# Side-chain changes in a nanobody against an archaeal YkgJ family protein

The target was a YkgJ family cysteine cluster protein from Archaea, possibly a single domain of it.

Target sequence: MILTFDDILRISSLGYDPNDFVIIDEYPRLRNVNGHCVFLDESTNSCLIYEHRPIGCKLYPLIYDPEKNTIKLDDFCPKRNEIPEEEIKRLKRVMVRLLRNIGIL

Starting nanobody, numbered sequentially rather than by an antibody scheme: EVQLQESGGGLVQAGGSLRLSCAASGRTISSSPLGWFRQAPGKEREFVAEISGSGSHTYYADSVKGRFTISRDNAKNTVYLQMNSLKPEDTAVYYCAAQHFFYNGYQYWGQGTQVTVSS

The two are predicted to dock like this:
Amino acid sequence: MILTFDDILRISSLGYDPNDFVIIDEYPRLRNVNGHCVFLDESTNSCLIYEHRPIGCKLYPLIYDPEKNTIKLDDFCPKRNEIPEEEIKRLKRVMVRLLRNIGIL
Amino acid sequence: EVQLQESGGGLVQAGGSLRLSCAASGRTISSSPLGWFRQAPGKEREFVAEISGSGSHTYYADSVKGRFTISRDNAKNTVYLQMNSLKPEDTAVYYCAAQHFFYNGYQYWGQGTQVTVSS
């Protein structure tokens, strides 16, 4: 998960150290542990920081394909077709702003 | 679409070595983290190793640290798993997996390659 500066500040304000949840690989990214998101609570299968999750996590099931430079719904999401078209349009505008803010677009 | 093809599995004696390869096709993987997972009979699939998109960060399960090395060659769209000091408990089907560029989840999976370590 690519992180914005605001994501890092917000999560740090909860008491987390950026060194424990951020890696730098071309972009700031959310760290995995044992193949899972660092914030996965394995006992509940849920996010420890759900209310404060990165903006990219809030946009799921929208995903970005860098090869085709397209925004689409993730084919792995079984509920992707339950999202109203107007909400998809709104979320796409948010995704475009995010991508521009981080320098991808 | 990303397609992943594992190779290099086989039968090996305990203490031996194998090198697994995972070739990607259909799109570049140079920006995507890749991982290896394994599943032994009657067990859940488990994480083995992960490498970042550039190759600058590597992570290992405790059970393989010091014995296995993950690497990548982005010019060839290929990820490798060098497995040394193999033990019978390393016997499993090994799966290559890739993340989306943007998300942490593993969404693309290969069909797997069998590794059998005899005592």

All structures and binding outcomes were computed, and none was tested by experiment.

## 1. Position 53

With arginine in place of Gly53 in CDR2, predicted affinity was about the same as for the starting design, which remained the running best. Arg53 kept the backbone hydrogen bond to target Asp25 and formed a salt bridge with target Glu26. However, it lay near the positive target Arg29, and binder Ser56 lost its hydrogen bond to Asp25. These effects may have cancelled.

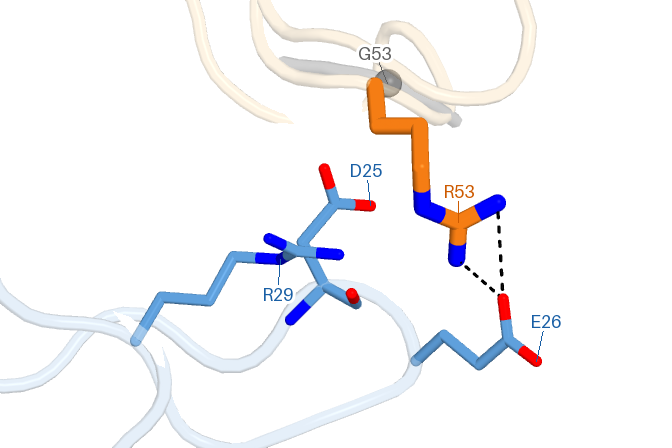
Arginine in place of Gly53 beside target Asp25, Glu26 and Arg29, with the old residue gray, the new one orange and the target blue. These views use one predicted model apiece and draw its polar contacts as dashes; a bond that most other predictions lack is treated as absent in the text.

## 2. Positions 27, 50 and 103

The mutant with lysine in place of Arg27, leucine in place of Glu50 and methionine in place of Tyr103 looked like a large step backward in predicted binding. It had no reliable pose, so no single change could be blamed. Arg27 in CDR1 had formed a salt bridge with target Asp65, and Tyr103 in CDR3 had rested against target Met1 and Tyr60. Glu50 in CDR2 had hydrogen-bonded to target Asn32, which a leucine side chain cannot do.

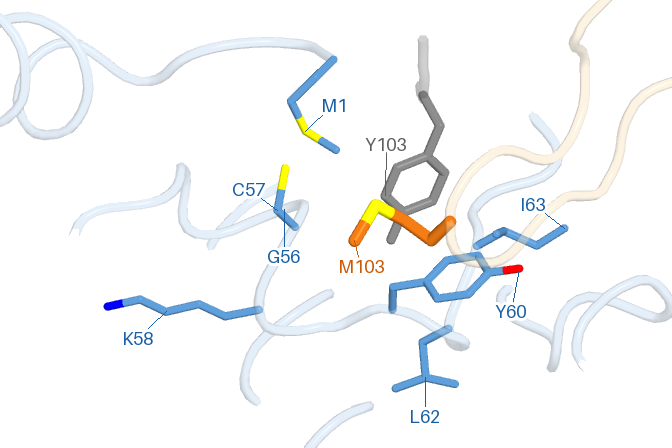
Methionine in place of Tyr103, laid onto the earlier pose near target Met1, Tyr60 and Ile63.

## 3. Positions 56, 101 and 106

Given glycine in place of Ser56, tryptophan in place of Phe101 and aspartate in place of Tyr106, the binder was expected to bind far less strongly. Its placement on the target was uncertain. Glycine removed the hydroxyl that had bonded to target Asp25. In CDR3, tryptophan enlarged a ring already surrounded by target Ile2, Tyr27, Tyr64, Pro66 and Ile104, while aspartate replaced the ring lying against target Gly35. Any of these could have contributed.

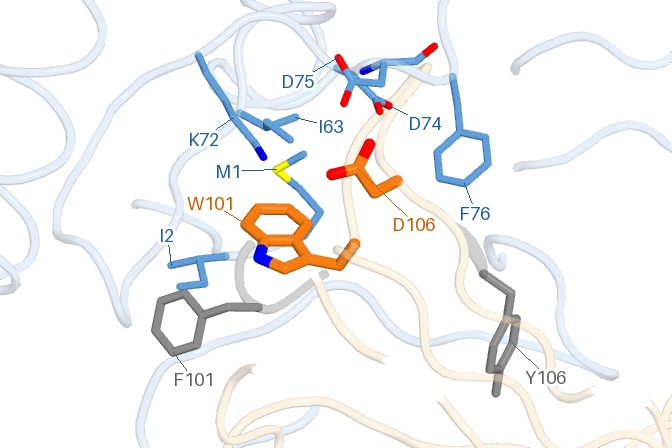
Tryptophan in place of Phe101 and aspartate in place of Tyr106, laid onto the earlier pose with target Ile2, Ile63, Asp74 and Phe76.

## 4. Positions 54, 99 and 104

Threonine in place of Ser54, glutamate in place of Gln99 and aspartate in place of Asn104 brought a predicted decline from the running best. No dependable pose emerged. Ser54 had hydrogen-bonded to target Asp25, and Gln99 had only grazed target Asn32. Asn104 in CDR3 had bonded to Asn32 and to the backbone of target Met1 and Leu30. Aspartate lacks the amide that donates such bonds, a plausible but unisolated cause.

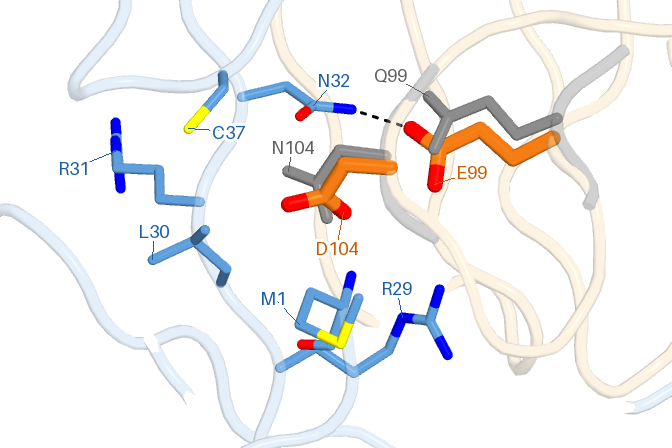
Aspartate in place of Asn104 and glutamate in place of Gln99, with target Met1, Leu30, Arg31 and Asn32.

## 5. Positions 102, 103 and 104

With leucine in place of Phe102, valine in place of Tyr103 and leucine in place of Asn104, the modelled binder held the target far less firmly. Its pose could not be trusted. Phe102 had contacted target Met1, Ile2, Gly56, Met95 and Leu98, a largely hydrophobic site. The mutant shed both that ring and its neighbor, along with the hydrogen-bonding side chain at 104, suggesting that aliphatic groups alone did not suit this stretch of CDR3.

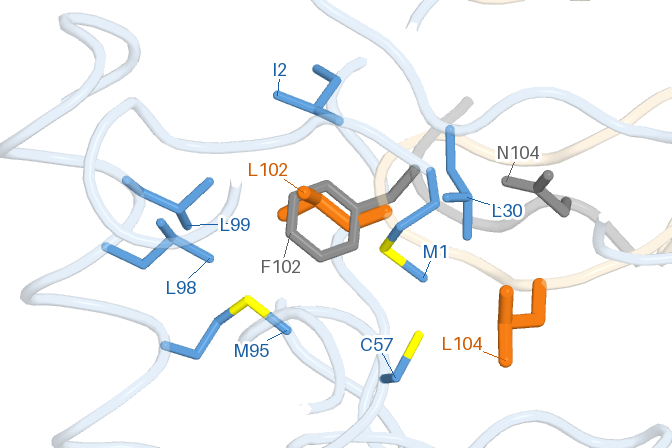
Leucine in place of both Phe102 and Asn104, with target Met1, Ile2, Leu30, Met95 and Leu98.

## 6. Position 52

After aspartate was put in place of Ser52, predicted affinity was lower. Ser52 in CDR2 had sat against target Asp25. Repulsion between the carboxylates was a likely explanation, although the mutant gave no credible pose to confirm it.

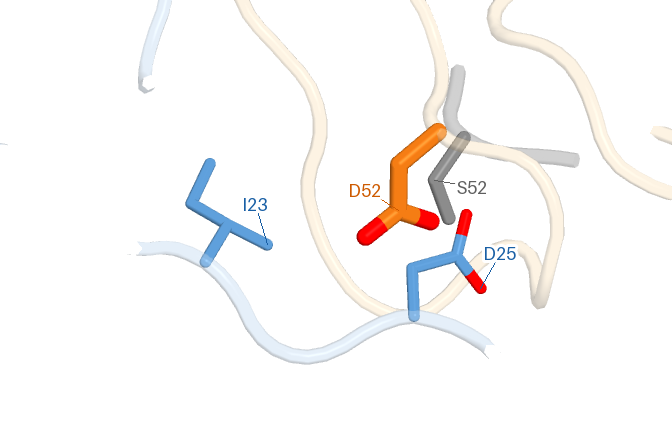
Aspartate in place of Ser52, with target Ile23 and Asp25.

## 7. Positions 52, 54 and 104

Proline in place of Ser52, threonine in place of Ser54 and aspartate in place of Asn104 looked like a major setback for predicted binding. The pose was unresolved. The latter two changes had also appeared in mutant 4, and proline may additionally have distorted the CDR2 backbone where it met target Asp25. Their separate effects remained unknown.

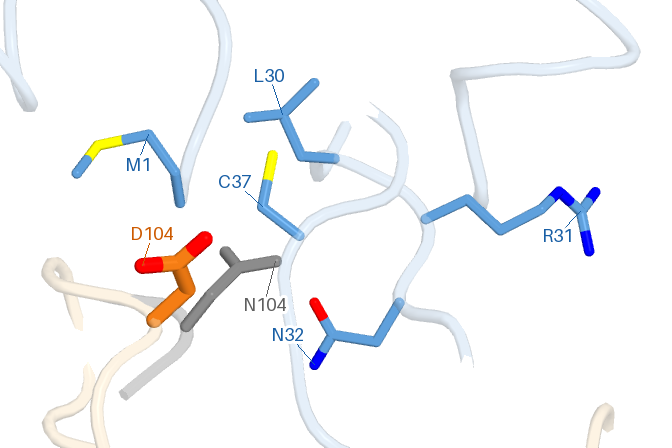
Aspartate in place of Asn104, with target Met1, Leu30 and Asn32.

## 8. Position 27

Given histidine in place of Arg27, the binder was expected to bind about as strongly, and the running best was unchanged. The salt bridge to target Asp65 disappeared and His27 only brushed target Glu67, while binder Thr28 gained contact with target Pro66. The CDR1 salt bridge therefore seemed dispensable.

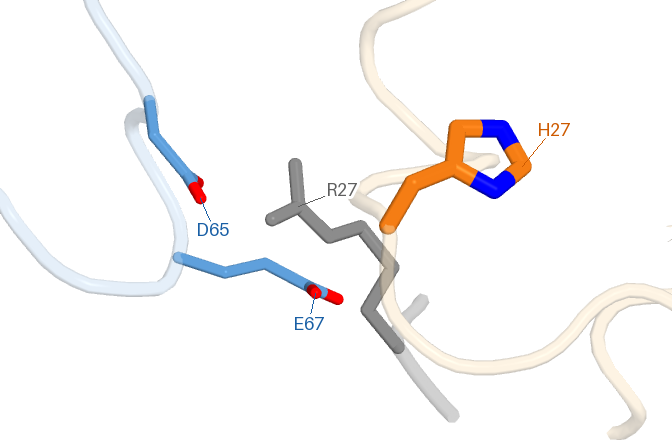
Histidine in place of Arg27, with target Asp65 and Glu67.

## 9. Positions 50, 57 and 101

Aspartate in place of Glu50, phenylalanine in place of His57 and leucine in place of Phe101 produced a steep predicted decline from the running best. No convincing pose was found. The shorter acid may have failed to reach target Asn32, and leucine removed the ring that had met target Ile2, Tyr64 and Pro66. His57 in CDR2 had made only marginal contact with target Ile24 and Asp25.

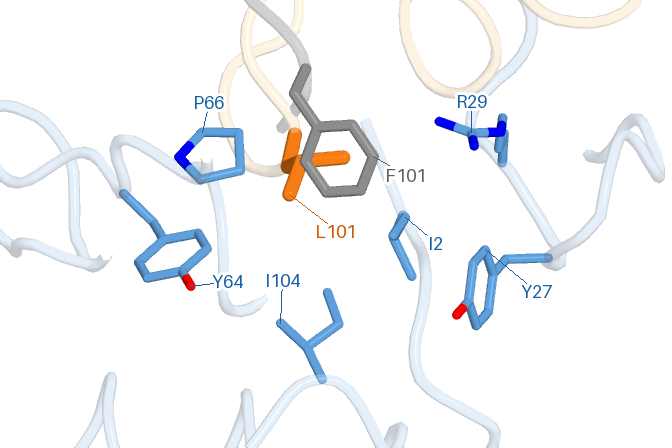
Leucine in place of Phe101, with target Ile2, Tyr27, Tyr64, Pro66 and Ile104.

## 10. Position 102

With tryptophan in place of Phe102, the modelled binder held the target far more firmly, and this mutant became the running best. The indole retained contact with target Met1, Gly56, Met95 and Leu98. It also reached target Ile63 and Tyr64 on a strand, and target Leu99 and Ile102 on a helix. Fuller occupation of this hydrophobic site probably outweighed the loss of contact with target Ile2, including a backbone hydrogen bond. Elsewhere, binder Gln99 gained a hydrogen bond to target Asn32, and binder Tyr103 left Met1 and bonded to target Asp74.

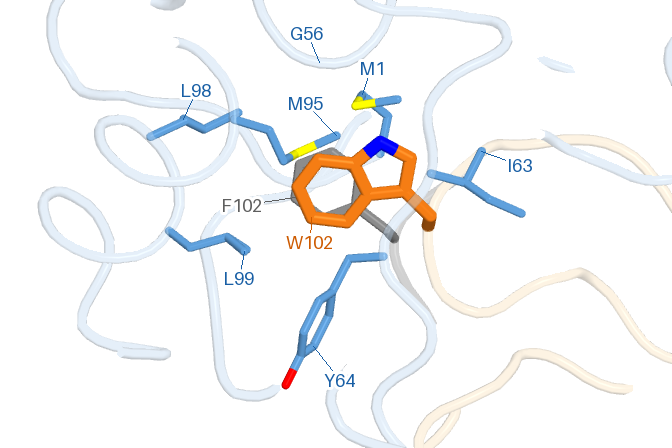
Tryptophan in place of Phe102 among target Met1, Ile63, Tyr64, Met95, Leu98 and Leu99.

## 11. Position 107

After arginine was put in place of Gln107 in CDR3, computed affinity was essentially unchanged, and the change was not kept. Arg107 preserved contact with target Phe76 and added a salt bridge to target Asp74. Binder Tyr103 and Tyr108 lost their packing against Asp74 and Phe76, respectively, which may have offset the new charge pair.

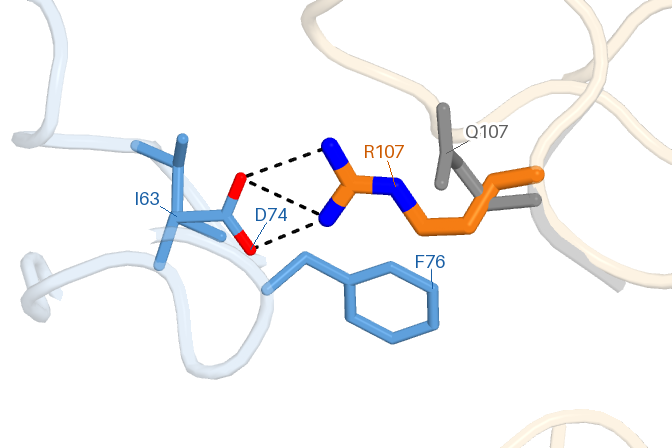
Arginine in place of Gln107, with target Ile63, Asp74 and Phe76.

## 12. Position 106

The mutant with arginine in place of Tyr106 looked like a step backward in predicted binding. Whereas tyrosine had lain against target Gly35, arginine contacted target Phe76 and formed a salt bridge with target Asp74. Despite new hydrogen bonds elsewhere, binder Phe101, Trp102 and Tyr103 lost contact with target Ile2, Met1 and Ile63, respectively. The charge pair apparently came at the expense of central packing.

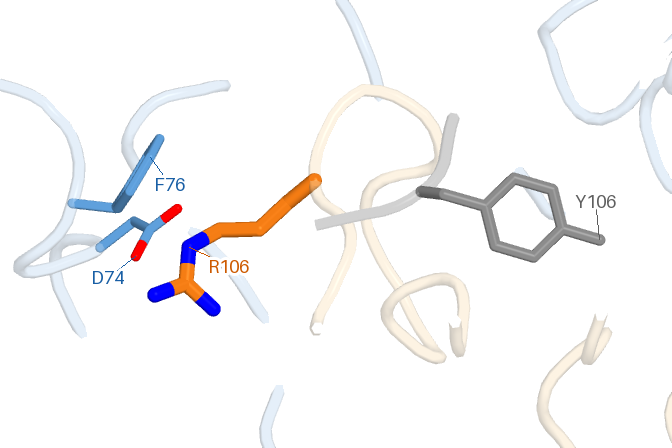
Arginine in place of Tyr106 near target Asp74 and Phe76, with the old binder laid onto the new pose.

## 13. Position 101

Given leucine in place of Phe101, the binder was expected to bind far less strongly. The ring had touched target Ile2, Tyr64, Pro66 and Ile104, but leucine reached only Pro66. Binder Tyr103 also lost its hold on target Asp74. Hydrophobicity alone seemed insufficient at this position, and the same change could have accounted for the result of mutant 9.

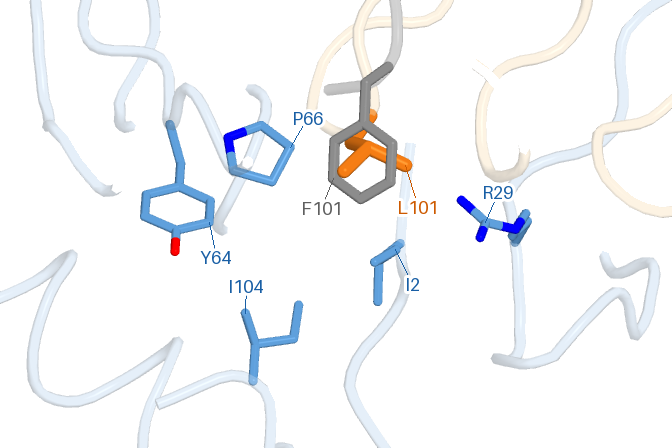
Leucine in place of Phe101, with target Ile2, Tyr64, Pro66 and Ile104.

## 14. Positions 52, 102 and 106

Threonine in place of Ser52, leucine in place of Trp102 and phenylalanine in place of Tyr106 gave a sharp predicted decline from the running best. Thr52 sat closer against target Asp25, and Phe106 stayed against target Gly35. Leu102 restored the backbone bond to target Ile2 but lost target Met1, Gly56, Ile63, Leu98, Leu99 and Ile102. Binder Tyr103 also released target Asp74. An underfilled site at 102 was the likeliest cause, though that change was not tested alone.

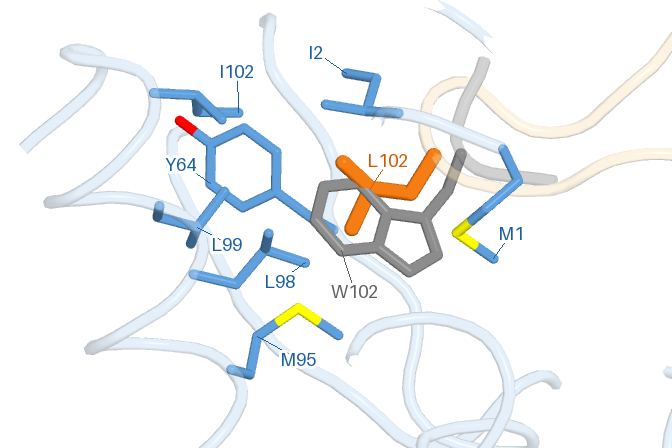
Leucine in place of Trp102, with target Ile2, Tyr64, Met95, Leu98 and Leu99.

## 15. Position 54

With aspartate in place of Ser54, the modelled binder held the target about as firmly, and the running best stood. Asp54 kept the backbone hydrogen bond to target Asp25 but exchanged the side-chain bond for a nearby like charge. Binder Trp102 gained contact with target Ile2. The contacts did not fully explain why the added charge was tolerated.

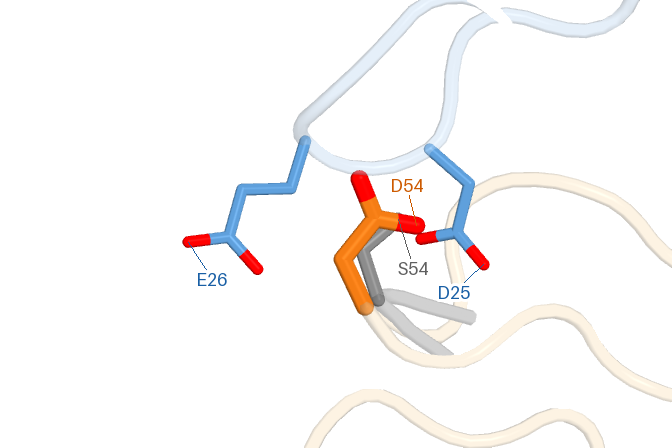
Aspartate in place of Ser54, with target Asp25 and Glu26.

## 16. Position 103

After lysine was put in place of Tyr103, predicted affinity was higher, and this mutant became the running best. Tyrosine had rested against target Tyr60 and Ile63 and hydrogen-bonded to target Asp74. Lysine gave up the ring contacts but formed a salt bridge with Asp74 and a backbone hydrogen bond with target Met1. Binder Asn104 and Gly105 gained hydrogen bonds to target Arg31 and Asn32, respectively. Position 103 seemed able to supply the charge while seating the loop better, which arginine at 106 or 107 had not achieved.

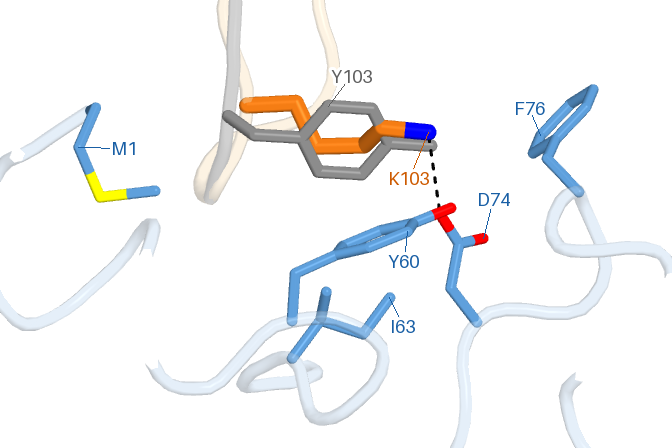
Lysine in place of Tyr103, with target Met1, Tyr60, Ile63 and Asp74.

## 17. Positions 53, 101 and 106

The mutant with methionine in place of Gly53, tyrosine in place of Phe101 and phenylalanine in place of Tyr106 looked like an improvement in predicted binding, and all three changes were kept. Met53 retained the backbone bond to target Asp25 and lay against Asp25 and target Arg29, without the like charge that arginine had brought. Tyr101 preserved the ring contacts and added hydrogen bonds to target Glu26 and Arg29. Phe106 still met target Gly35. A few contacts lapsed, including the hydrogen bond from binder Ser52 to Asp25. The added packing and polar bonds plausibly helped, but no change could be credited alone.

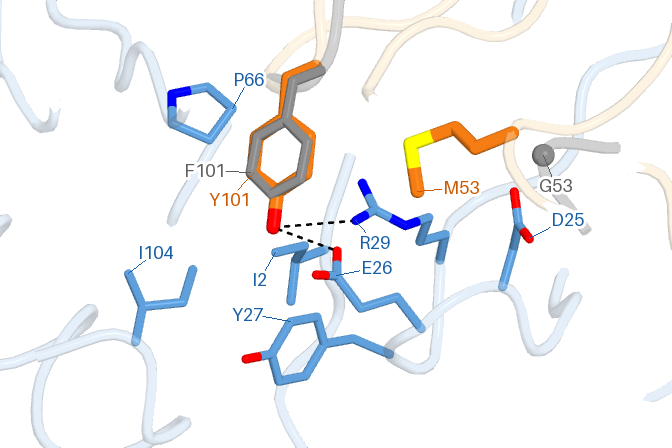
Tyrosine in place of Phe101 and methionine in place of Gly53, with target Ile2, Asp25, Glu26, Arg29 and Pro66.

## Final design and target preferences

Mutant 17 was the best overall, carrying Met53, Tyr101, Trp102, Lys103 and Phe106. Its interface was modelled with confidence, and its predicted binding was far better than that of the starting design.

Final sequence: EVQLQESGGGLVQAGGSLRLSCAASGRTISSSPLGWFRQAPGKEREFVAEISMSGSHTYYADSVKGRFTISRDNAKNTVYLQMNSLKPEDTAVYYCAAQHYWKNGFQYWGQGTQVTVSS

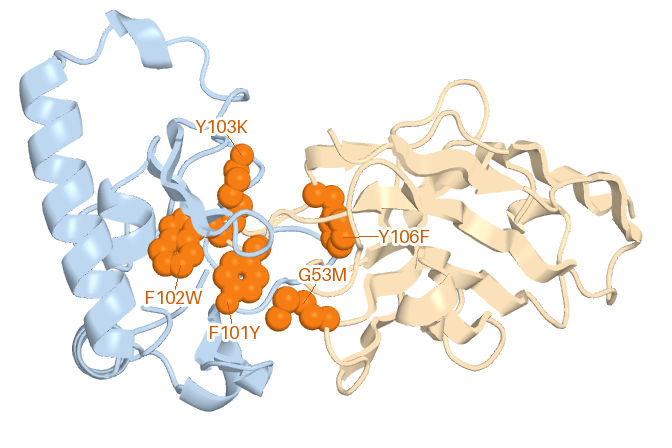
The final complex, with the target pale blue, the binder pale orange and side chains that differ from the start as orange spheres.

The predictions favored an interface carried by binder positions 101 to 104 in CDR3. Position 102 was best served by tryptophan, spanning the hydrophobic site around target Tyr64, Met95, Leu98 and Leu99. Position 101 favored phenylalanine or tyrosine against target Ile2 and Pro66, and position 103 favored lysine paired with target Asp74. Asparagine at 104 bonded to the target backbone and Asn32, although it was never replaced alone. In support, binder Glu50 bonded to target Asn32, CDR2 backbone groups held target Asp25, and an aromatic ring at 106 covered target Gly35.

The predictions argued against leucine at 101 and probably at 102, aspartate at 52, and arginine at 106. Extra salt bridges from positions 53 and 107 brought no computed gain, suggesting that a charge pair helped only when the surrounding interface was preserved.